# Design review of a minibinder against a universal stress protein

Target, a universal stress protein from Alicyclobacillaceae (possibly one domain of it): MKKILLATDGSDSAQKATETVKQFLTAYSELQVIVLHVSYNAMLYDTATFTPATVYEELNRQQQEITHQLEAECSNVFANWQDRVRFVNVVGYPSGEICRVAEEEHADLIVVGSHGKSAVDRLLLGSVSHGVLNHAKVSVLVVR

Starting binder, 64 residues: PLREIELRLPDGTTVSLSPGSPVRISAKNLTLEFVMAEDADEAEMQTIARFIKELVEQNEAAQQ

Folding the sequences together gives this model.
């Protein structure tokens, strides 16, 4: 195993998946990690006919700022492994883009967290992790 | 060809990993859902199984 794709939205619910990947980086000195964030905003893609250009530009600017903040956070979280961790952002539907990027990057394993808002929700798969488990052509590990 | 790998967990139970078959591994404060790639070869299967076993073992040690 030489390449893991970690899909994250930067939330606290993704933290166990992140810690899992850190354990792998510690245990396996040649492991490379891609940290993937998928930007998805239904307002940007589903309302284009009636969205003024100035609103569209502001939403896009806000999304770029969020992406820059997540990249900075990723650099801090993985500071001890900076030569082996790369941040990637793509735009699209999260489960579809996670599976596509994993194939494109030749990842051996996809690692995702489960996102929940309560203790009961932590026992259930979110729509993203469920989509990845059902559609990926590479091995998938969901951590929660 | 190897169709499944038995994974012995710290609590003494075993879990079988095979291509395309989902498994769920529950430990204290950690739940794993895993699907091995349908086309995984034997070396890949053994490497991933070792990763999962070590992850569960490290989690159990941290929860003492």
């Amino acid at each position: 195993m030489k390449k893991i794709l970690l899909a994250t939205d930067g939330s606290d619910s993704a933290q166990k998946a992140t810690e899992t990947v850190k354990q792998f980086l510690t245990a396996y000195s040649e492991l490379q990690v891609i940290v993937l964030h998928v930007s998805y905003n239904a307002m940007l893609y589903d309302t284009a006919t009636f969205t003024p250009a100035t609103v569209y530009e502001e939403l896009n600017r806000q999304q770029q700022e969020i992406t820059h903040q997540l990249e900075a956070e990723c650099s801090n979280v993985f500071a001890n492994w900076q030569d082996r961790v790369r941040f990637v952002n793509v735009v699209g539907y999260p489960s579809g883009e996670i599976c596509r990027v994993a194939e494109e990057e030749h990842a051996d394993l996809i690692v995702v967290g489960s996102h929940g808002k309560s203790a009961v929700d932590r026992l259930l798969l979110g729509s993203v992790s469920h989509g990845v488990l059902n559609h990926a052509k590479v091995s998938v590990l969901v951590v929660r | 060809p190897l169709r499944e790998i038995e994974l012995r967990l710290p609590d003494g139970t075993t879990v079988s990993l095979s291509p395309g078959s989902p498994v769920r591994i529950s430990a204290k404060n950690l739940t794993l859902e895993f699907v091995m790639a349908e086309d995984a070869d034997e070396a890949e299967m053994q490497t991933i199984a070792r990763f999962i076993k070590e992850l569960v073992e490290q989690n159990e040690a941290a929860q003492q």

The site centred on the target strand running from Val140 to Val143. The binder's fourth strand lay alongside it, with binder residues 31, 33 and 35 making backbone hydrogen bonds to target Arg144, Val142 and Val140, respectively. The binder's helix rested against target Met1, Thr20, Phe24 and Tyr28. All structures and binding effects here were computed, and none was measured.

1. Bottom line on L32F+E33D: predicted binding was about unchanged. Binder Phe32 kept leucine's contact with target Leu141 but lost Val143. The shorter Asp33 no longer packed against target Val142, yet retained the backbone pairing and the salt bridge to Arg144. The starting design remained the parent sequence.

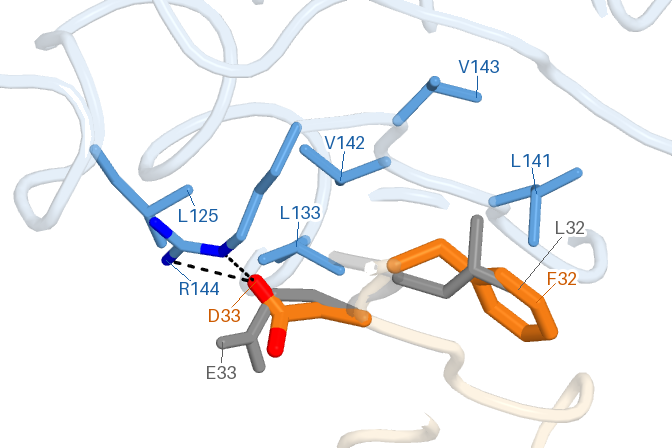
E33D and L32F near target Leu141, Val142, Val143 and Arg144, with old side chains gray, new ones orange and target residues blue. Each close-up shows one of several predicted models, with close polar atoms joined by dashes; only those that persist from model to model count as bonds in the text.

2. In the T31V+A37N variant, predicted recognition of the target was poorer than in the parent sequence. Binder Val31 held target Arg144 as threonine had. Asn37 kept alanine's contacts with target Val138 and Ser139 and added packing against the latter. These contacts did not explain the decline.

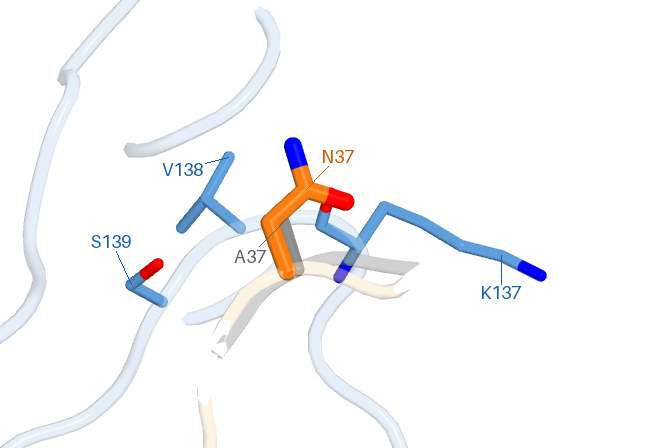
A37N beside target Lys137, Val138 and Ser139.

3. With L32V+F34Y+R50S, recognition was expected to deteriorate sharply. No reliable binding arrangement emerged. In the parent sequence, binder Leu32 and Phe34 had flanked target Leu141, while Arg50 only grazed target Tyr28. Disturbed packing along the strand was a plausible cause.

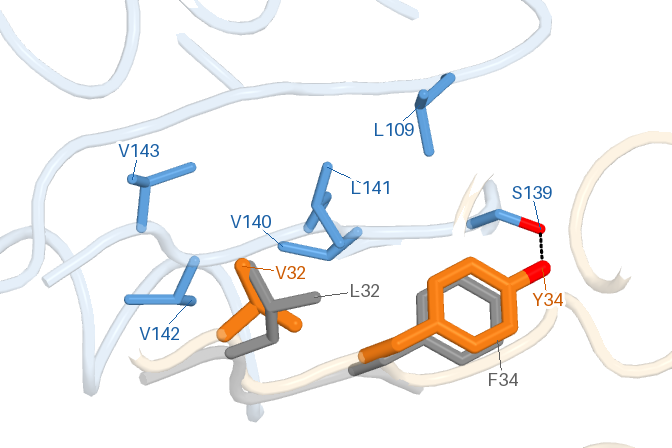
F34Y and L32V with target Leu109 and Ser139 through Val143.

4. Predicted binding after E33V+A37Q was greatly reduced. Binder Val33 kept its backbone pairing and reached target Leu124, but gave up packing on Val142 and the salt bridge to Arg144. Gln37 reproduced alanine's contacts. Losing the charge pair probably contributed, though the edits were not separated.

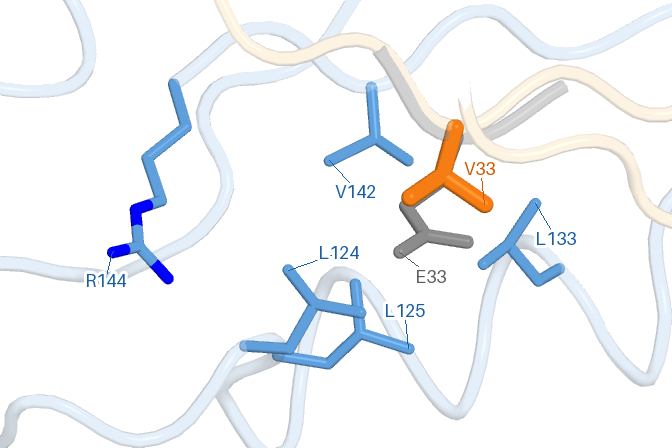
E33V among target Leu124, Val142 and Arg144.

5. The bottom line on F34Y+Q58T was much poorer predicted binding. Binder Tyr34 kept phenylalanine's packing on target Ser139, Val140 and Leu141 and added a hydrogen bond to Ser139. Thr58 packed against target Gln23, which glutamine had only brushed. No lost contact explained the result, but burying a hydroxyl in a largely nonpolar site may have cost more than its bond returned.

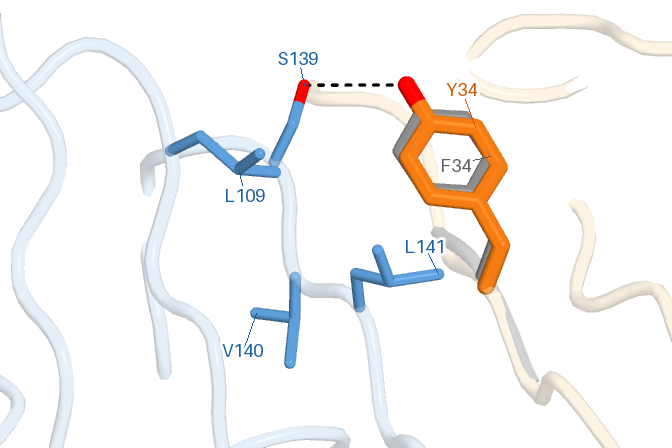
F34Y against target Leu109, Ser139, Val140 and Leu141.

6. In the E33K+I48E variant, modelled recognition was far poorer than in the parent sequence. The binder strand slipped by two residues, so that Lys33 paired with target Val140 instead of Val142. Binder Glu48 lost isoleucine's contact with target Met1. Repulsion from target Arg144 and a charge at a nonpolar contact could each have encouraged the shift.

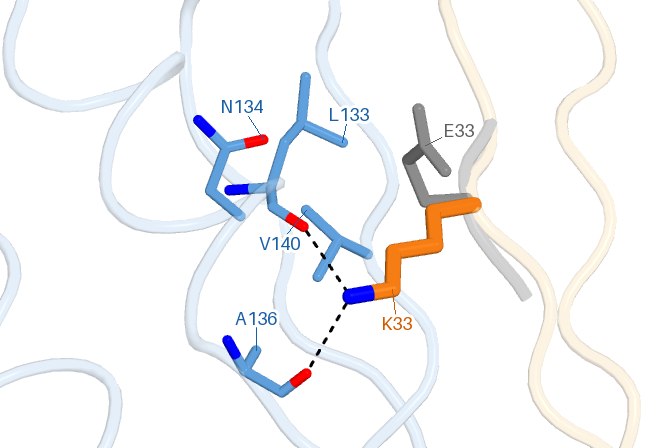
E33K near target Leu133, Ala136 and Val140, with the old binder laid onto the new pose.

7. With E33D+V35R+E38R, recognition was expected to improve. Binder Arg35 kept valine's backbone pairing and its packing on target Leu133, and added hydrogen bonds to the backbone of Leu133, Ala136 and Val138. Arginine suits such a helix end, where exposed carbonyls can accept hydrogen bonds, making it the likeliest contributor. Asp33 preserved glutamate's contacts, and Arg38 lightly touched target Asn134, Ala136 and Lys137, where glutamate had no steady partner. This variant became the parent sequence.

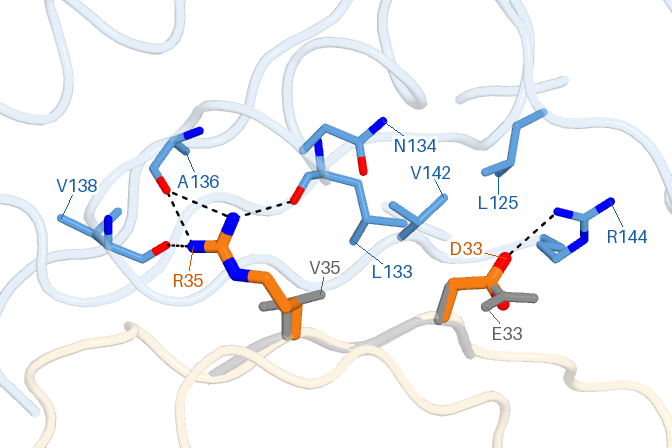
V35R and E33D with target Leu133, Ala136, Val138, Val142 and Arg144.

8. Binding after F34R+E54A was predicted to fall steeply. The binder could not be placed with confidence. Its Phe34 had packed along target Ser139 to Leu141, and its Glu54 had hydrogen-bonded to target Tyr28. Putting a charge into the nonpolar packing seemed the greater liability.

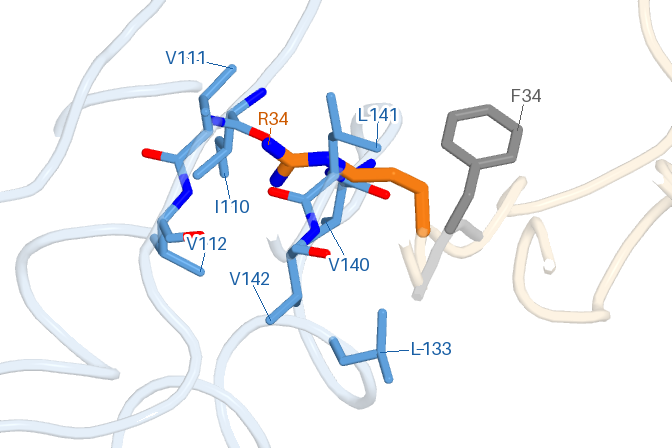
F34R near target Val140, Leu141 and Val142, with the variant laid onto the earlier design's pose.

9. Bottom line on R35E+F51Y: predicted binding was much weaker. Binder Glu35 kept only the backbone pairing with target Val140, losing arginine's packing and its hydrogen bonds around Leu133. A carboxylate cannot donate such bonds, which probably mattered. Binder Tyr51 still packed on target Met1, Phe24 and Tyr28, although its hydroxyl may have carried a cost.

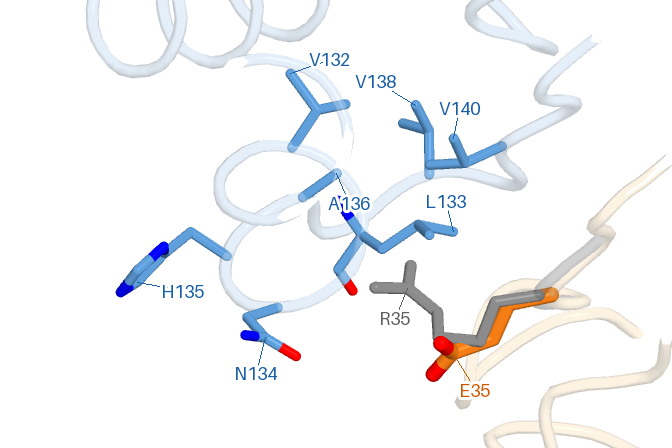
R35E beside target Leu133, Ala136, Val138 and Val140.

10. In the L32G+A37L variant, computed recognition fell far below that of the parent sequence. No dependable complex was found. Glycine removed the binder side chain that had covered target Leu141 and Val143, and it tends to destabilise strands. Leucine may also have crowded the loop where binder Ala37 had met target Val138 and Ser139.

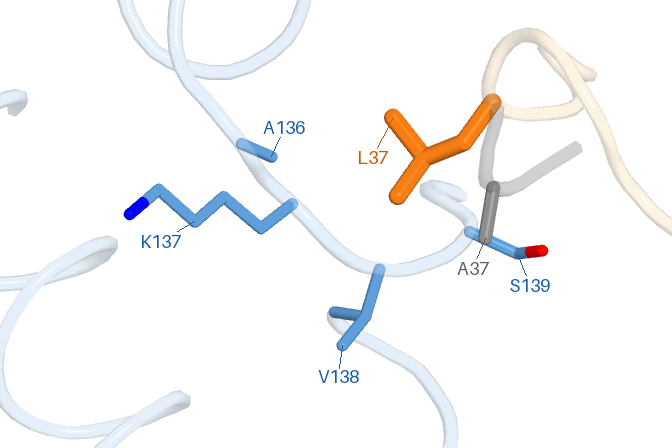
A37L next to target Lys137, Val138 and Ser139.

11. With N29F+L30F+R38P, recognition was expected to continue essentially unaltered. Binder Asn29 and Leu30 had only skimmed target Lys16 and Val143, and neither phenylalanine found a steady partner. Pro38 replaced arginine's light contacts with packing on target Lys137. These positions appeared peripheral, and the edits were not kept.

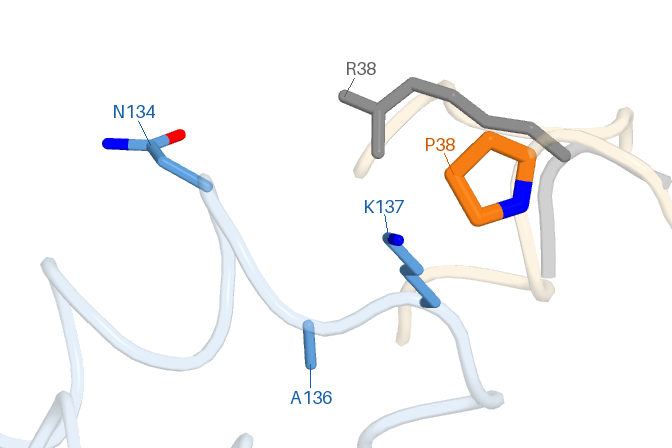
R38P near target Asn134, Ala136 and Lys137.

12. Predicted binding after D33T+R35A+R38N was reduced. Binder Thr33 gained packing on target Leu133 but lost the salt bridge to Arg144. Ala35 retained only its backbone pairing with target Val140, and Asn38 made no lasting contact. The strand stayed in register, so the lost side-chain interactions probably accounted for the decline.

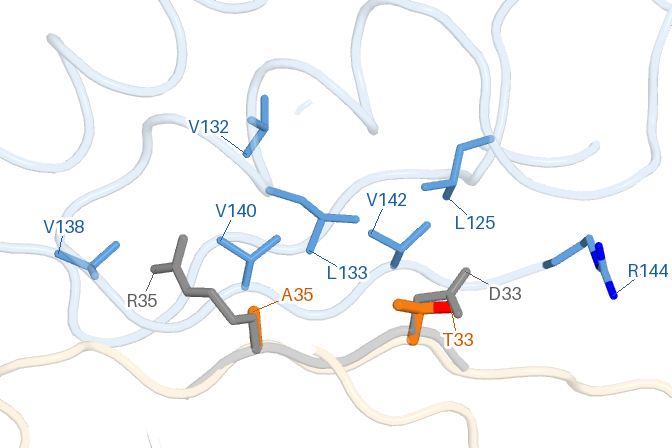
R35A and D33T with target Leu133, Val140, Val142 and Arg144.

13. The bottom line on F34K+I52L was far poorer predicted binding. The position of the binder became uncertain. Its Phe34 and Ile52 had both packed against target Leu141. As with arginine in variant 8, a charge at position 34 was the main suspect, although the reshaped side chain at 52 could have contributed.

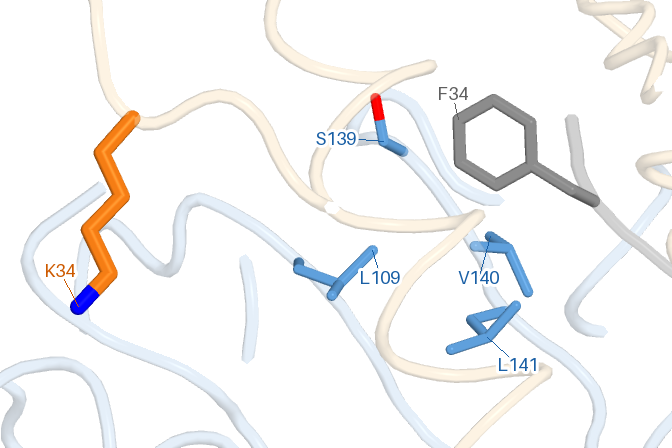
F34K near target Leu109, Ser139 and Leu141, with the variant laid onto the earlier design's pose.

14. In the T31D+L32V variant, predicted recognition improved over the parent sequence. Binder Val32 kept leucine's contacts with target Leu141 and Val143 and added Val142, and valine's branched shape favours strands. Asp31 kept threonine's contacts with target Arg144 and may have offered favourable charge, though no new salt bridge appeared. Elsewhere, binder Arg24 packed on target Arg144, and binder Asn59 hydrogen-bonded to target Gln23. Neither edit could be credited alone, and both entered the parent sequence.

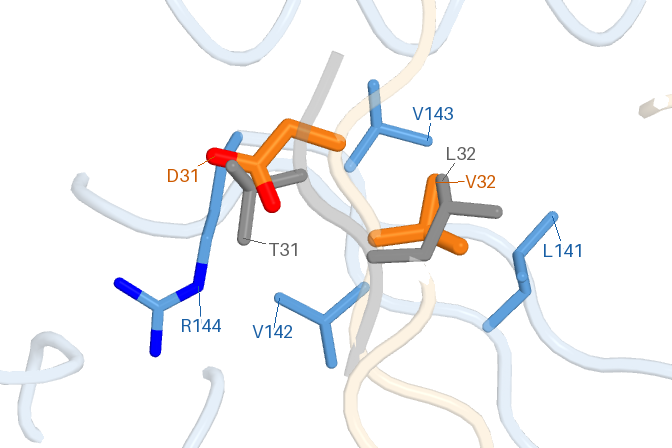
L32V and T31D along target Leu141, Val142, Val143 and Arg144.

15. With D33E+R35I+L55S, recognition was expected to worsen markedly. Binder Ile35 still packed on target Leu133 but could not make arginine's side-chain hydrogen bonds. Binder Ser55 touched target Phe24 but lost leucine's contact with Thr20. Glu33 kept the salt bridge while losing packing on target Val142. The losses at 35 and 55 probably weakened both strand and helix contacts.

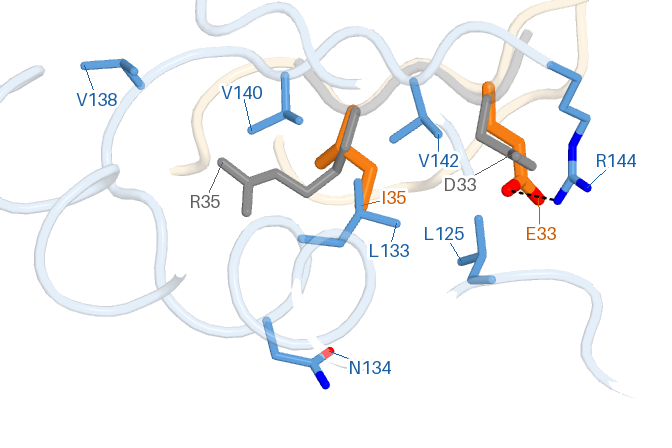
R35I and D33E with target Leu133, Val140, Val142 and Arg144.

16. Modelled binding after R38T+I52H was greatly reduced. No convincing bound structure resulted. Binder Arg38 had hydrogen-bonded to the backbone of target Asn134, and Ile52 had lain just within reach of target Leu141. Since proline had been tolerated at 38, the polar histidine seemed the likelier cause, perhaps by disturbing the binder's own packing.

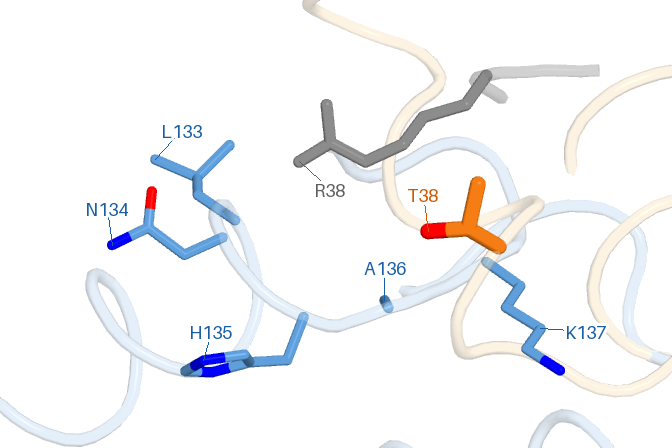
R38T near target Asn134 and Lys137, with the variant laid onto the earlier design's pose.

17. Bottom line on M36L+I48L+F51M: predicted binding was essentially unaffected. Binder Met51 kept phenylalanine's contacts with target Met1, Phe24 and Tyr28 and also reached Leu109. Leu48 sat more loosely against target Met1 and Ser139 than isoleucine had, while Leu36, like methionine, only grazed Ser139. The patch apparently accepted other nonpolar shapes, but the parent sequence stayed.

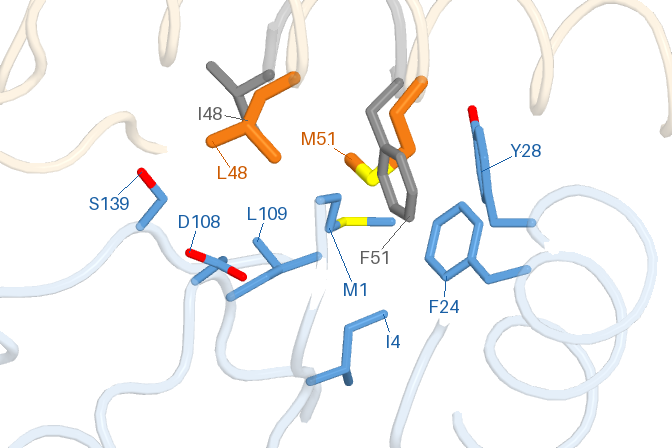
F51M and I48L among target Met1, Phe24, Tyr28, Leu109 and Ser139.

18. In the F34Y+A37T variant, predicted recognition was much poorer than in the parent sequence. Binder Tyr34 again added a hydrogen bond to target Ser139, and Thr37 added one to the backbone of target Lys137. Both kept the earlier packing, although binder Ile48 lost target Met1. Tyr34 had now accompanied three large declines, suggesting that its hydroxyl fitted poorly.

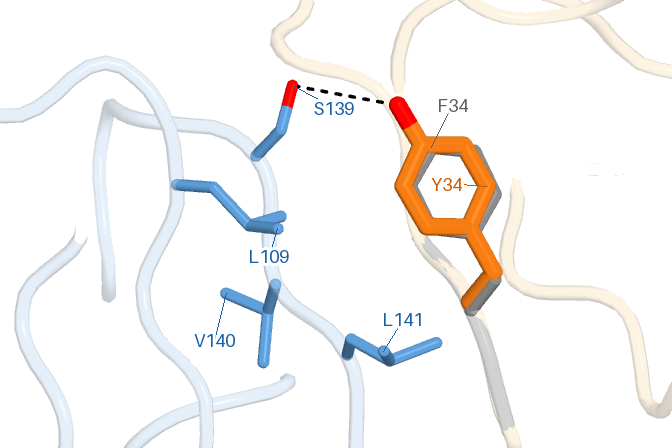
F34Y with target Leu109, Ser139, Val140 and Leu141.

19. With D39V+E54M+Q58R, recognition was expected to stay about the same. Binder Met54 packed on target Phe24, Ala27 and Tyr28, where glutamate had only brushed Tyr28. Arg58 remained loosely placed near target Gln23, and Val39 lost aspartate's faint contact with target Lys137. The added packing brought no net predicted gain, and the edits were not kept.

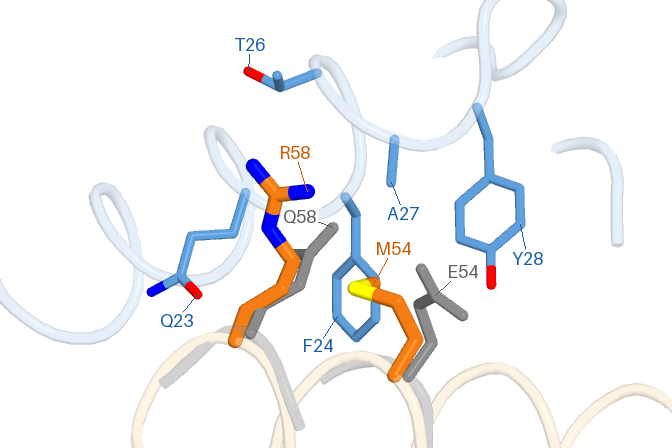
E54M and Q58R beside target Gln23, Phe24, Ala27 and Tyr28.

The best design was variant 14, which carried T31D+L32V+E33D+V35R+E38R. Its interface was modelled with confidence, and it was predicted to bind better than the starting design.

Final binder: PLREIELRLPDGTTVSLSPGSPVRISAKNLDVDFRMARDADEAEMQTIARFIKELVEQNEAAQQ

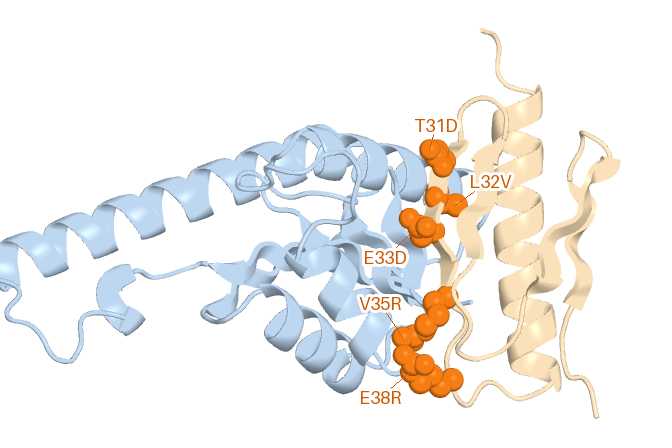
The final complex, with the target pale blue, the binder pale orange and side chains that differ from the start as orange spheres.

The predictions favoured a binder strand paired in register with target Val140, Val142 and Arg144, although no edit was tested alone. On that strand they favoured a nonpolar residue at 32 and phenylalanine at 34, both against target Leu141. They also favoured an acid at 33 facing target Arg144, and arginine at 35 reaching the backbone of target Leu133, Ala136 and Val138. Aspartate at 31 and valine at 32 did well together. On the binder helix, nonpolar side chains at 48, 51 and 55 suited the patch formed by target Met1, Thr20, Phe24 and Tyr28.

Predicted binding fell in every variant that replaced binder Phe34, Ala37 or Ile52, removed the acid at 33 or the arginine at 35, put glycine at 32, or placed a polar group at 48, 51 or 55. Binder positions 29, 30, 36, 38, 39, 54 and 58 appeared more forgiving. Extra hydrogen bonds or packing did not reliably help, and the predictions favoured keeping the strand's nonpolar face intact, with charged side chains placed where the target offered a partner.